The target is a bacterial phage tail collar domain-containing protein, and the sequence may be one domain of it: MEAYIGTIQLFAGNYAPKDWAFCDGKLLNIRGNEAIFSIIGTQYGGDGHTTFALPNLPNVGDTRYIFCMVGIYPPRE
The binder is an antibody Fv, given as its heavy chain (HC) and then its light chain (LC): VH: EVHLLESGGNLVQPGGSLRLSCAASGFTLSKYEMSWVRQAPGKGLEWVSGVFGSDDITDYADAVKGRFTITRDNSKNTLYLQMNSLRAEDTAIYYCAKYSLLNLRFQLASWGQGTLVTVSS VL: DIQMTQSPSSLSASVGDRVTITCQASQDIEDYLAWYQQKPGKAPELRIYDADSLHTGVPSRFSGSGSGTDFTFTISSLQPEDIATYYCQQKDGLRTTFGPGTKVDIK

Modelled complex:
């Protein structure tokens, strides 16, 4: 089942699944990631003009948070 | 169903100030990226300013930075443009515009009818 | 900022003619380019997005093409209601740039 873009969940694997990224606070360019930017803005970092950041979430034991990069766009209305 | 109505355009002297309003209906303004776009008489379209996100990230064209401020009042579903230190070259029709997400990219899909600002002595 | 140019600045054509307008970006913008139609006395209206995708309700005589820096807008058979100025536009983050416009008239 596809997830909404921006969904966060714990993952027990040692590599991020296809279309997911670890929540490690990395900077992303807005160009090429407009959908993600429209959902999370700069609340986790970035300058809001060319960059924004993924959440930086600490591990839970040996598990890590993953962020859905590609998926269903969450409806606004 | 989306409707944008600009108001507040007027004749002002150079150095004066003016506040434009854009009343939005048919959507929740705070959930969408919004822009002001202006058009001087007989000239092309020029993006002026935009606002996005729940934390109201803003940006401005270089020509207006430091003089213009974009804000919005979510309780009134209204976008504003505060224009200070007005100059003759700010004379234009000012449009309020709403972005829609089409194929995962922002597009200016909805426009108001504009409000005329004239700056002259 | 990314600069946009258009050619020609104006043109006149007969009803039924094929009309072609070009737009050039100063940097590679992939296919993130839109075309707007502005009829005299009216607000602009989105016609094409992503360089070649027709917006809802746009007649099939309108089309677009290109990627990178060079883009083309075409009206396959000009109609009287197509008298307007046409603008290309790009968006980089929040910042937006329009081309200078191409005025299209009927002979």
């Amino acid at each position: 089942m596809e997830a909404y873009i921006g969904t966060i969940q714990l993952f027990a694997g040692n590599y991020a699944p296809k279309d997911w990224a670890f929540c490690d606070g990395k900077l992303l360019n807005i160009r090429g990631n407009e959908a993600i930017f429209s959902i999370i803005g700069t609340q986790y970092g970035g300058d809001g003009h060319t960059t924004f950041a993924l959440p930086n979430l600490p591990n839970v034991g040996d598990t890590r948070y993953i962020f859905c990069m590609v998926g269903i766009y969450p409806p606004r209305e | 169903e989306v409707h944008l109505l600009e108001s507040g355009g007027n004749l002002v002297q150079p150095g004066g100030s003016l506040r434009l309003s854009c009343a939005a209906s048919g959507f929740t303004l705070s959930k969408y990226e919004m822009s002001w776009v202006r058009q001087a008489p007989g000239k092309g379209l020029e993006w002026v300013s935009g606002v996005f996100g729940s934390d109201d990230i803003t940006d401005y064209a270089d020509a207006v930075k430091g003089r213009f401020t974009i804000t919005r009042d979510n309780s009134k579903n209204t976008l504003y443009l505060q224009m200070n230190s007005l100059r003759a070259e700010d004379t234009a029709i000012y449009y309020c515009a709403k972005y829609s997400l089409l194929n995962l990219r922002f597009q200016l899909a909805s426009w108001g009818q504009g409000t005329l600002v004239t700056v002259s002595s | 900022d990314i600069q946009m140019t258009q050619s020609p600045s104006s043109l006149s054509a007969s009803v039924g003619d094929r009309v072609t307008i070009t737009c050039q970006a100063s940097q590679d913008i992939e296919d993130y380019l839109a075309w707007y139609q502005q009829k005299p006395g009216k607000a602009p209206e989105l016609r094409i997005y992503d360089a070649d995708s027709l917006h809802t309700g746009v007649p099939s005589r309108f089309s677009g093409s290109g990627s990178g820096t060079d883009f083309t807008f075409t009206i396959s058979s000009l109609q009287p209601e197509d008298i307007a100025t046409y603008y290309c536009q790009q968006k980089d983050g929040l910042r937006t740039t329009f081309g200078p416009g191409t005025k299209v008239d009927i002979k």

The site discussed here combines a short helical stretch of the target (Glu34, Ala35, Phe37, Ser38) with loops around it: Ile30 to Gly32, Gly41 and Thr42, Gly48 to Thr50, and Tyr73, Arg76 and Glu77 near the C-terminus. It therefore offers greasy patches, backbone groups and charges of both signs. Residues are numbered straight along each chain, not by an antibody scheme. All structures and outcomes below are computed: a structure prediction model scores how each sequence change affects the interface, and nothing is measured. The model has no settled placement for the starting Fv, so its contacts can't be read reliably.

The first design carries three HC mutations, F52R and I57Q in CDR-H2 and F106S in CDR-H3. It is predicted to bind worse, so the starting Fv remains the working design. No dependable contacts are available before or after. All three mutations swap a greasy side chain for a polar or charged one, so lost hydrophobic surface is a plausible reason.

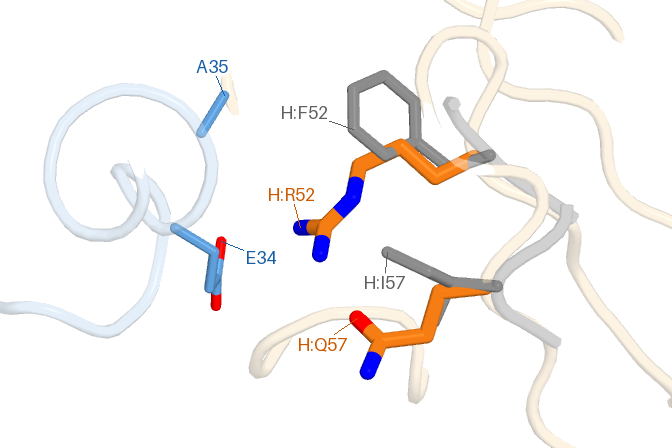
HC F52R and I57Q, with the old binder laid onto the new pose: old side chains in gray, new ones in orange, and target residues Glu34 and Ala35 in blue. Each close-up shows one of several predicted models, with close polar atoms joined by dashes; the text follows the consensus of the predictions, so the two can differ.

Next come HC Y32W in CDR-H1 and HC F52L in CDR-H2. This pair is predicted to bind more weakly, and the working design stays unchanged. The model still gives no reliable contacts for either residue. One mutation enlarges an aromatic side chain and the other removes a ring, so the drop can't be assigned to either.

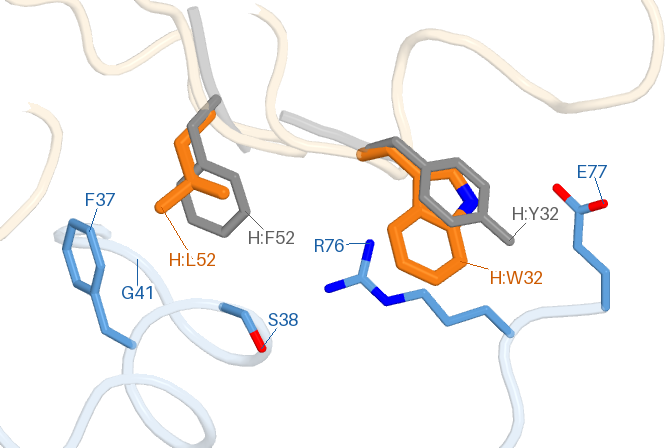
HC F52L and Y32W, with target residues Phe37, Ser38, Gly41, Arg76 and Glu77.

HC F52L returns, now with HC F106Y in CDR-H3 and LC D92F in CDR-L3. The trio is expected to reduce affinity, and it is set aside. Without a trustworthy pose, contacts can't explain why. The chemistry does change at each position: a ring is lost at 52, a hydroxyl is added at 106, and a negative charge disappears at LC 92.

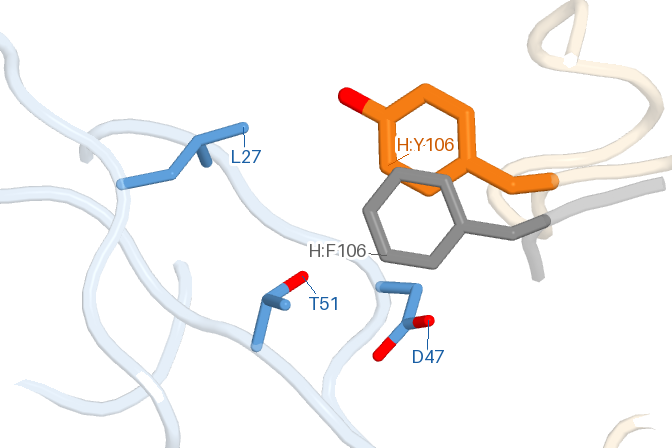
HC F106Y, with the old binder laid onto the new pose and target residues Leu27, Asp47 and Thr51.

The following design changes HC Tyr32 to Val in CDR-H1 and HC Leu101 and Leu104 to Ile in CDR-H3. It is predicted to destabilize the complex, so it isn't carried forward. Y32V removes both an aromatic ring and a hydroxyl, while the two Leu-to-Ile swaps only reshape greasy side chains. The Tyr32 loss may matter most, but no contact evidence separates the three.

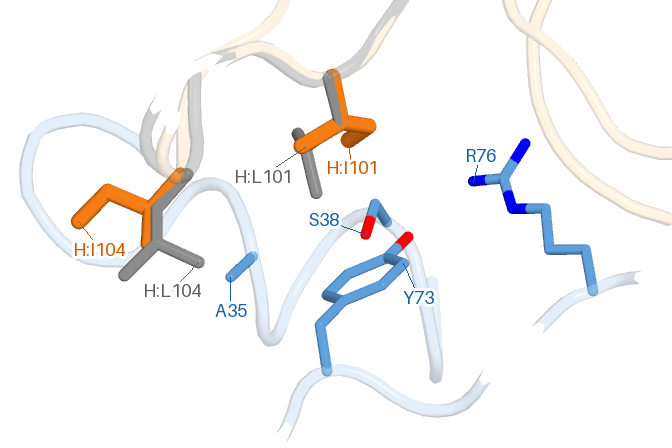
HC L104I and L101I, with target residues Ala35, Ser38, Tyr73 and Arg76.

HC F52Y and HC L101V are tried together, in CDR-H2 and CDR-H3. The complex is predicted to bind worse, and the working design is still the starting Fv. Tyr52 keeps the ring but adds a polar hydroxyl, and Val101 is smaller than Leu. Either could weaken a greasy contact, though the model doesn't place either residue firmly enough to show it.

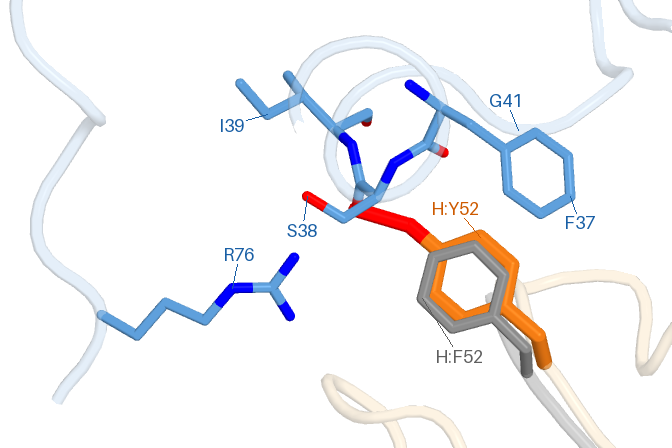
HC F52Y, with target residues Phe37, Ser38, Ile39, Gly41 and Arg76.

A single mutation comes next, LC Q90E in CDR-L3. Predicted affinity is essentially unchanged, and the mutation isn't kept. It exchanges a neutral amide for a negative charge of similar size. A negative charge could suit the arginines at this site, but no reliable contact shows it finding one.

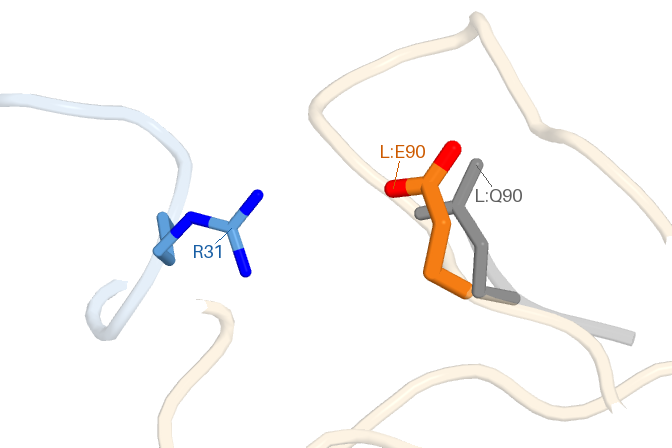
LC Q90E, with target residue Arg31.

HC K31L in CDR-H1 is paired with LC I29L in CDR-L1. The pair is predicted to bind about as well as before, so the working design stands. Leu31 gives up a positive charge, whereas Leu29 is nearly the same size and just as greasy as Ile. With no settled contacts, it isn't possible to say whether both changes are neutral or one offsets the other.

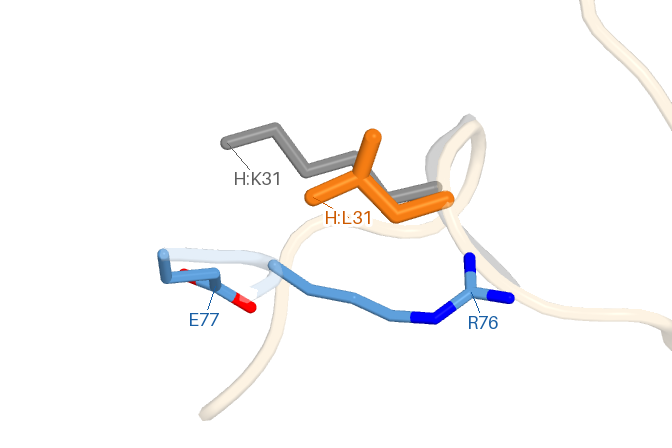
HC K31L, with target residues Arg76 and Glu77.

Two CDR-L1 mutations follow, LC I29V and LC Y32G. Together they are predicted to bind more weakly, and they are dropped. Val29 is a modest trim, but Gly32 removes an entire aromatic side chain. That larger loss is the likelier cause, although the pose is too uncertain to confirm it.

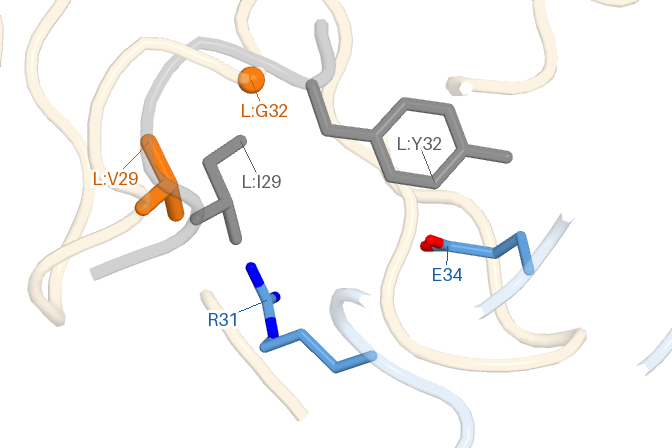
LC I29V and Y32G, with target residues Arg31 and Glu34.

LC D92E, alone in CDR-L3, lengthens an acidic side chain by one carbon. It is predicted to bind better and becomes the new working design. Asp92 has no dependable contact beforehand; Glu92 makes light contact with the target's Arg31, His49 and Thr50. Since this is the only change, the gain belongs to it, probably because the longer side chain brings its negative charge to the basic Arg31.

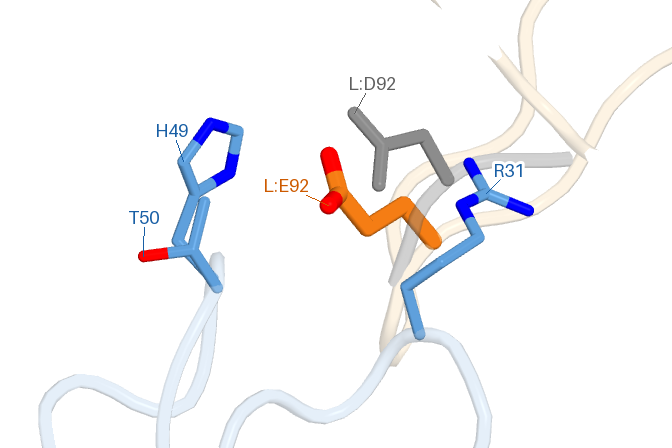
LC D92E, with target residues Arg31, His49 and Thr50.

On that background, HC L101T in CDR-H3 joins LC L94R in CDR-L3. The outcome is a large predicted loss of affinity, and the working design stays put. Beforehand, HC Leu101 lies against the target's Tyr73 and LC Leu94 against Phe37; afterwards neither replacement has a dependable contact. Both mutations put polar groups where greasy side chains met aromatic ones, which probably costs binding, but their shares can't be separated.

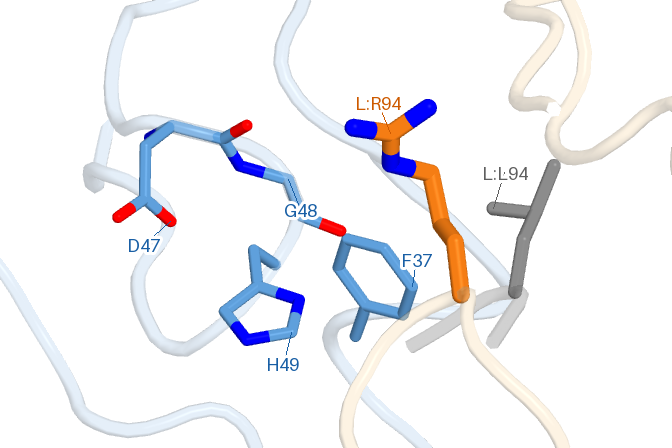
LC L94R, laid onto the earlier design's pose, with target residues Phe37, Asp47, Gly48 and His49.

HC L104E and R105K in CDR-H3 are combined with LC Y32P in CDR-L1. This design is predicted to bind far worse and is rejected. In the working design, HC Leu104 rests on Tyr73, HC Arg105 forms a salt bridge with Glu34, and LC Tyr32 lies against Glu34. None of these contacts remains dependable. A new negative charge near Glu34 is one plausible problem, but all three mutations may contribute.

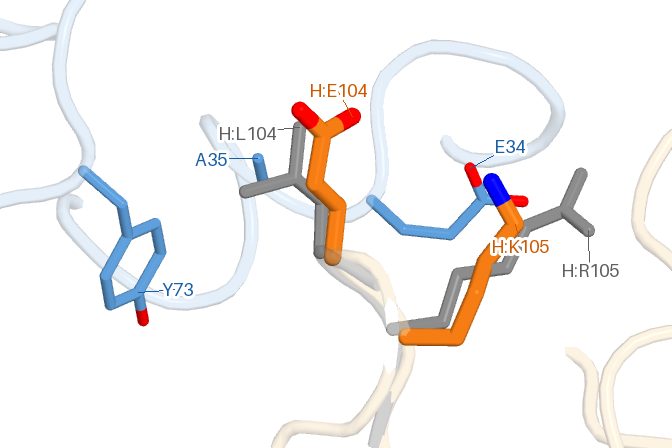
HC L104E and R105K, laid onto the earlier design's pose, with target residues Glu34, Ala35 and Tyr73.

The next set is HC K31L, HC L101F and LC E30Q. It is predicted to bind about equally well, so nothing is carried forward. Leu31 keeps its backbone hydrogen bond to Arg76 but loses the side-chain bond to Arg76's backbone and the salt bridge with Glu77. Meanwhile, Phe101 extends the contact with Tyr73 to Ala35 and Ser38, while Gln30 keeps only light contact with Arg31 and relieves a like-charge approach to Glu34. HC Thr28 also gains hydrogen bonds to Glu77. Gains and losses may simply balance.

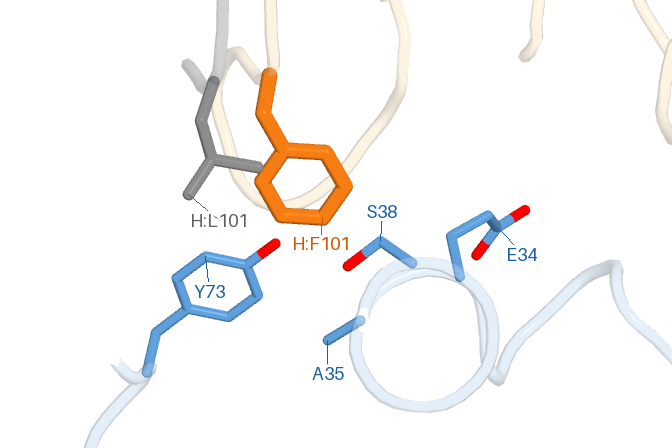
HC L101F, with target residues Glu34, Ala35, Ser38 and Tyr73.

Here HC D55E, HC L104H and LC Q90M are tested together. Predicted affinity again barely moves, and the working design is retained. Glu55 meets the target's Gln43 more fully than Asp55 did, and His104 adds Ala35 to the existing Tyr73 contact. Against that, Met90 loses Gln90's hydrogen bond to Arg31, as expected for a side chain without an amide. The mixed contacts fit an even result.

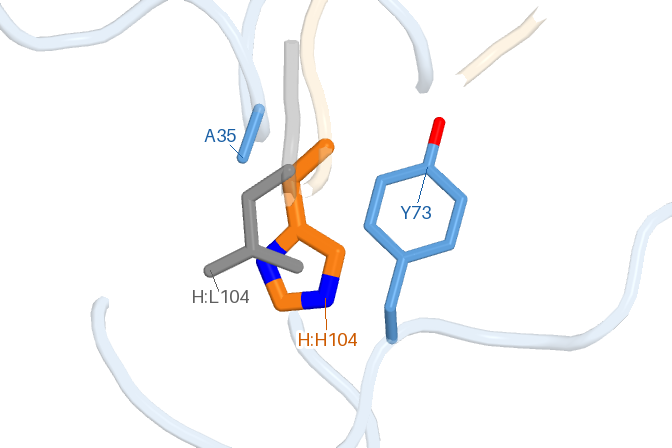
HC L104H, with target residues Ala35 and Tyr73.

LC I29W stands alone in CDR-L1. It is predicted to destabilize the complex greatly, so Ile29 stays. Ile29 lies against the target's Arg31, while Trp29 has no dependable contact. Because nothing else changes, the loss is due to this mutation, and the much larger side chain probably doesn't fit the existing arrangement.

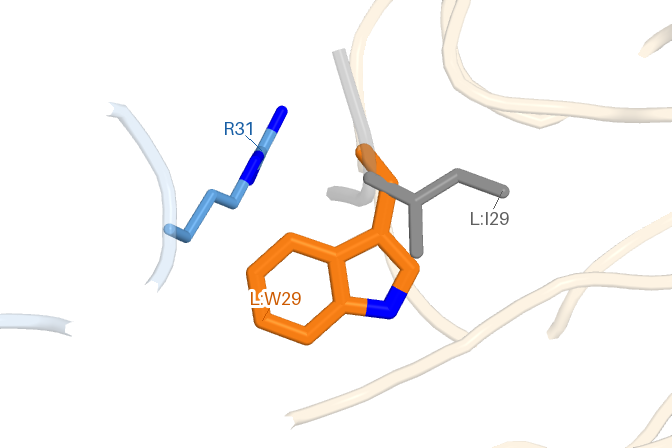
LC I29W, with target residue Arg31.

Three mutations come together next: HC L104N in CDR-H3, LC Y32F in CDR-L1 and LC K91H in CDR-L3. They are predicted to bind far better, and all three enter the working design. The pose shifts. Asn104 now sits against Ala35 instead of Tyr73, Phe32 against Arg31 instead of Glu34, and His91 lightly touches Glu34 instead of Arg31. HC Thr28 and Tyr32 gain contacts with Glu77, while HC Phe52 loses Ser38 and LC Ile29 and Gln90 lose Arg31. The improvement probably reflects the new arrangement as a whole, so no single mutation earns the credit.

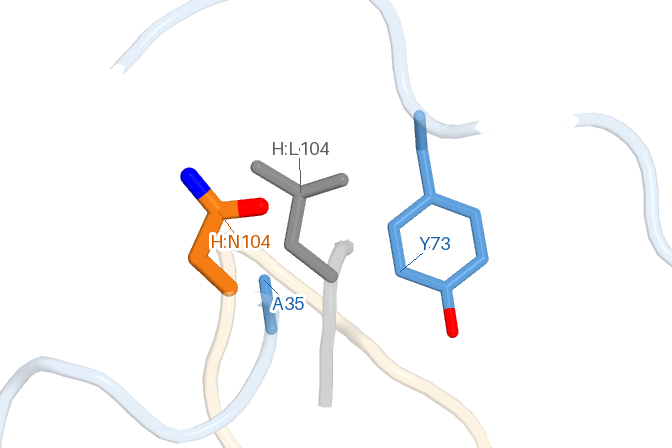
HC L104N, with target residues Ala35 and Tyr73.

HC G53N and HC D55G then rearrange CDR-H2. The pair is predicted to bind more tightly and becomes the working design. Asn53's side chain hydrogen-bonds to the backbone of Ser38, where Gly53 made only light contact. Gly55 gives up Asp55's contacts with Gly41 and Thr42, including hydrogen bonds to Thr42, and HC Ser54 also loses bonds to the backbones of Ile39 and Gly41. In return, HC Phe52 reaches Ser38 and Gly41, and HC Ile57 reaches Phe37. The better greasy contact may outweigh the lost polar ones, but the two mutations aren't separated.

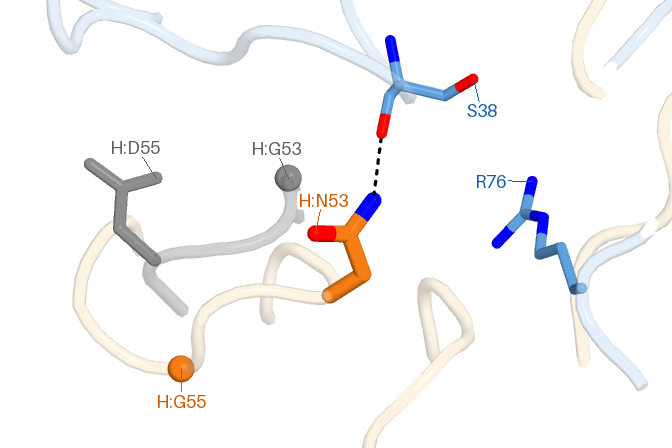
HC D55G and G53N, with the old binder laid onto the new pose and target residues Ser38 and Arg76.

HC D59S, also in CDR-H2, is tested alone. It is predicted to bind with little change, and Asp59 is kept. Asp59 both hydrogen-bonds to and rests against the target's His49; Ser59 keeps the hydrogen bond but loses the broader contact. Keeping that polar link may be enough to explain the small effect.

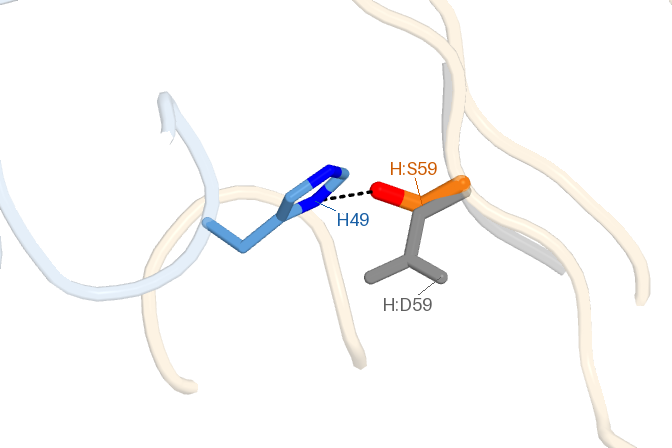
HC D59S, with target residue His49.

In the next design, HC S54E in CDR-H2 accompanies HC F106M in CDR-H3. The pair is expected to reduce affinity severely, and it is discarded. Residue 54 has no steady target contact before or after. Met106 keeps the backbone hydrogen bond to Glu34 and some contact with that residue, but loses Phe106's contact with Phe37 and Ser38. Losing the aromatic ring is a likely contributor, though an effect of Glu54 can't be excluded.

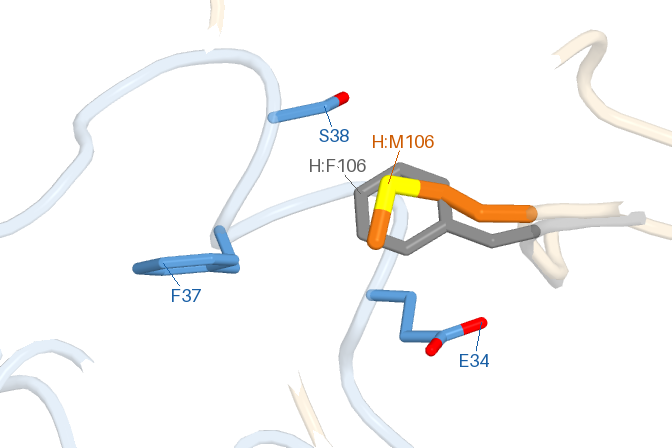
HC F106M, with target residues Glu34, Phe37 and Ser38.

The best design overall is therefore the one with HC G53N, D55G and L104N plus LC Y32F, K91H and D92E. It is predicted to bind far better than the start, now with a confidently modelled interface: VH: EVHLLESGGNLVQPGGSLRLSCAASGFTLSKYEMSWVRQAPGKGLEWVSGVFNSGDITDYADAVKGRFTITRDNSKNTLYLQMNSLRAEDTAIYYCAKYSLLNNRFQLASWGQGTLVTVSS VL: DIQMTQSPSSLSASVGDRVTITCQASQDIEDFLAWYQQKPGKAPELRIYDADSLHTGVPSRFSGSGSGTDFTFTISSLQPEDIATYYCQQHEGLRTTFGPGTKVDIK

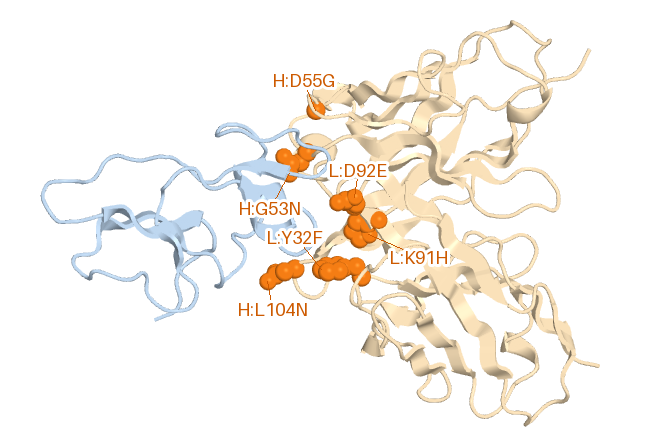
The whole final complex, with the target in pale blue, the binder in pale orange, and the side chains that differ from the start as orange spheres.

For this target, the predictions favor a greasy, partly aromatic core on the heavy chain. HC Phe52, Ile57 and Phe106 cover Phe37 and its neighbors, while Leu101 meets Tyr73. Every replacement tried at 52 and 106 sits in a losing design, whether polar, smaller or a near match, but always alongside other mutations. Leu101 looks less strict: Phe appears in an even design, while Ile, Val and Thr appear only in losing ones.

Around that core, matched polar groups are favored. HC Asn53 bonds to Ser38's backbone, Asp59 to His49, and Glu33 forms a salt bridge with Arg76. Ser at 59 is tolerated. At HC 104, Asn belongs to the strongest jump and His to an even result, whereas Glu appears in a severe loss. At HC 31, Lys bonds to Arg76, but Leu twice comes out even in combinations, so its charge doesn't look essential.

On the light chain, Glu92 is the clearest lesson: an acidic side chain long enough to meet Arg31 helps by itself. An aromatic at LC 32 seems wise, since Phe sits in a winning set and Gly and Pro in losing ones. His91 now bonds to Glu34 and Gln90 to Arg31, although changes at 90 have little predicted effect. The clearest thing to avoid is Trp at LC 29, which is harmful alone. It also looks prudent to avoid polar replacements in the greasy core and extra negative charge near Glu34.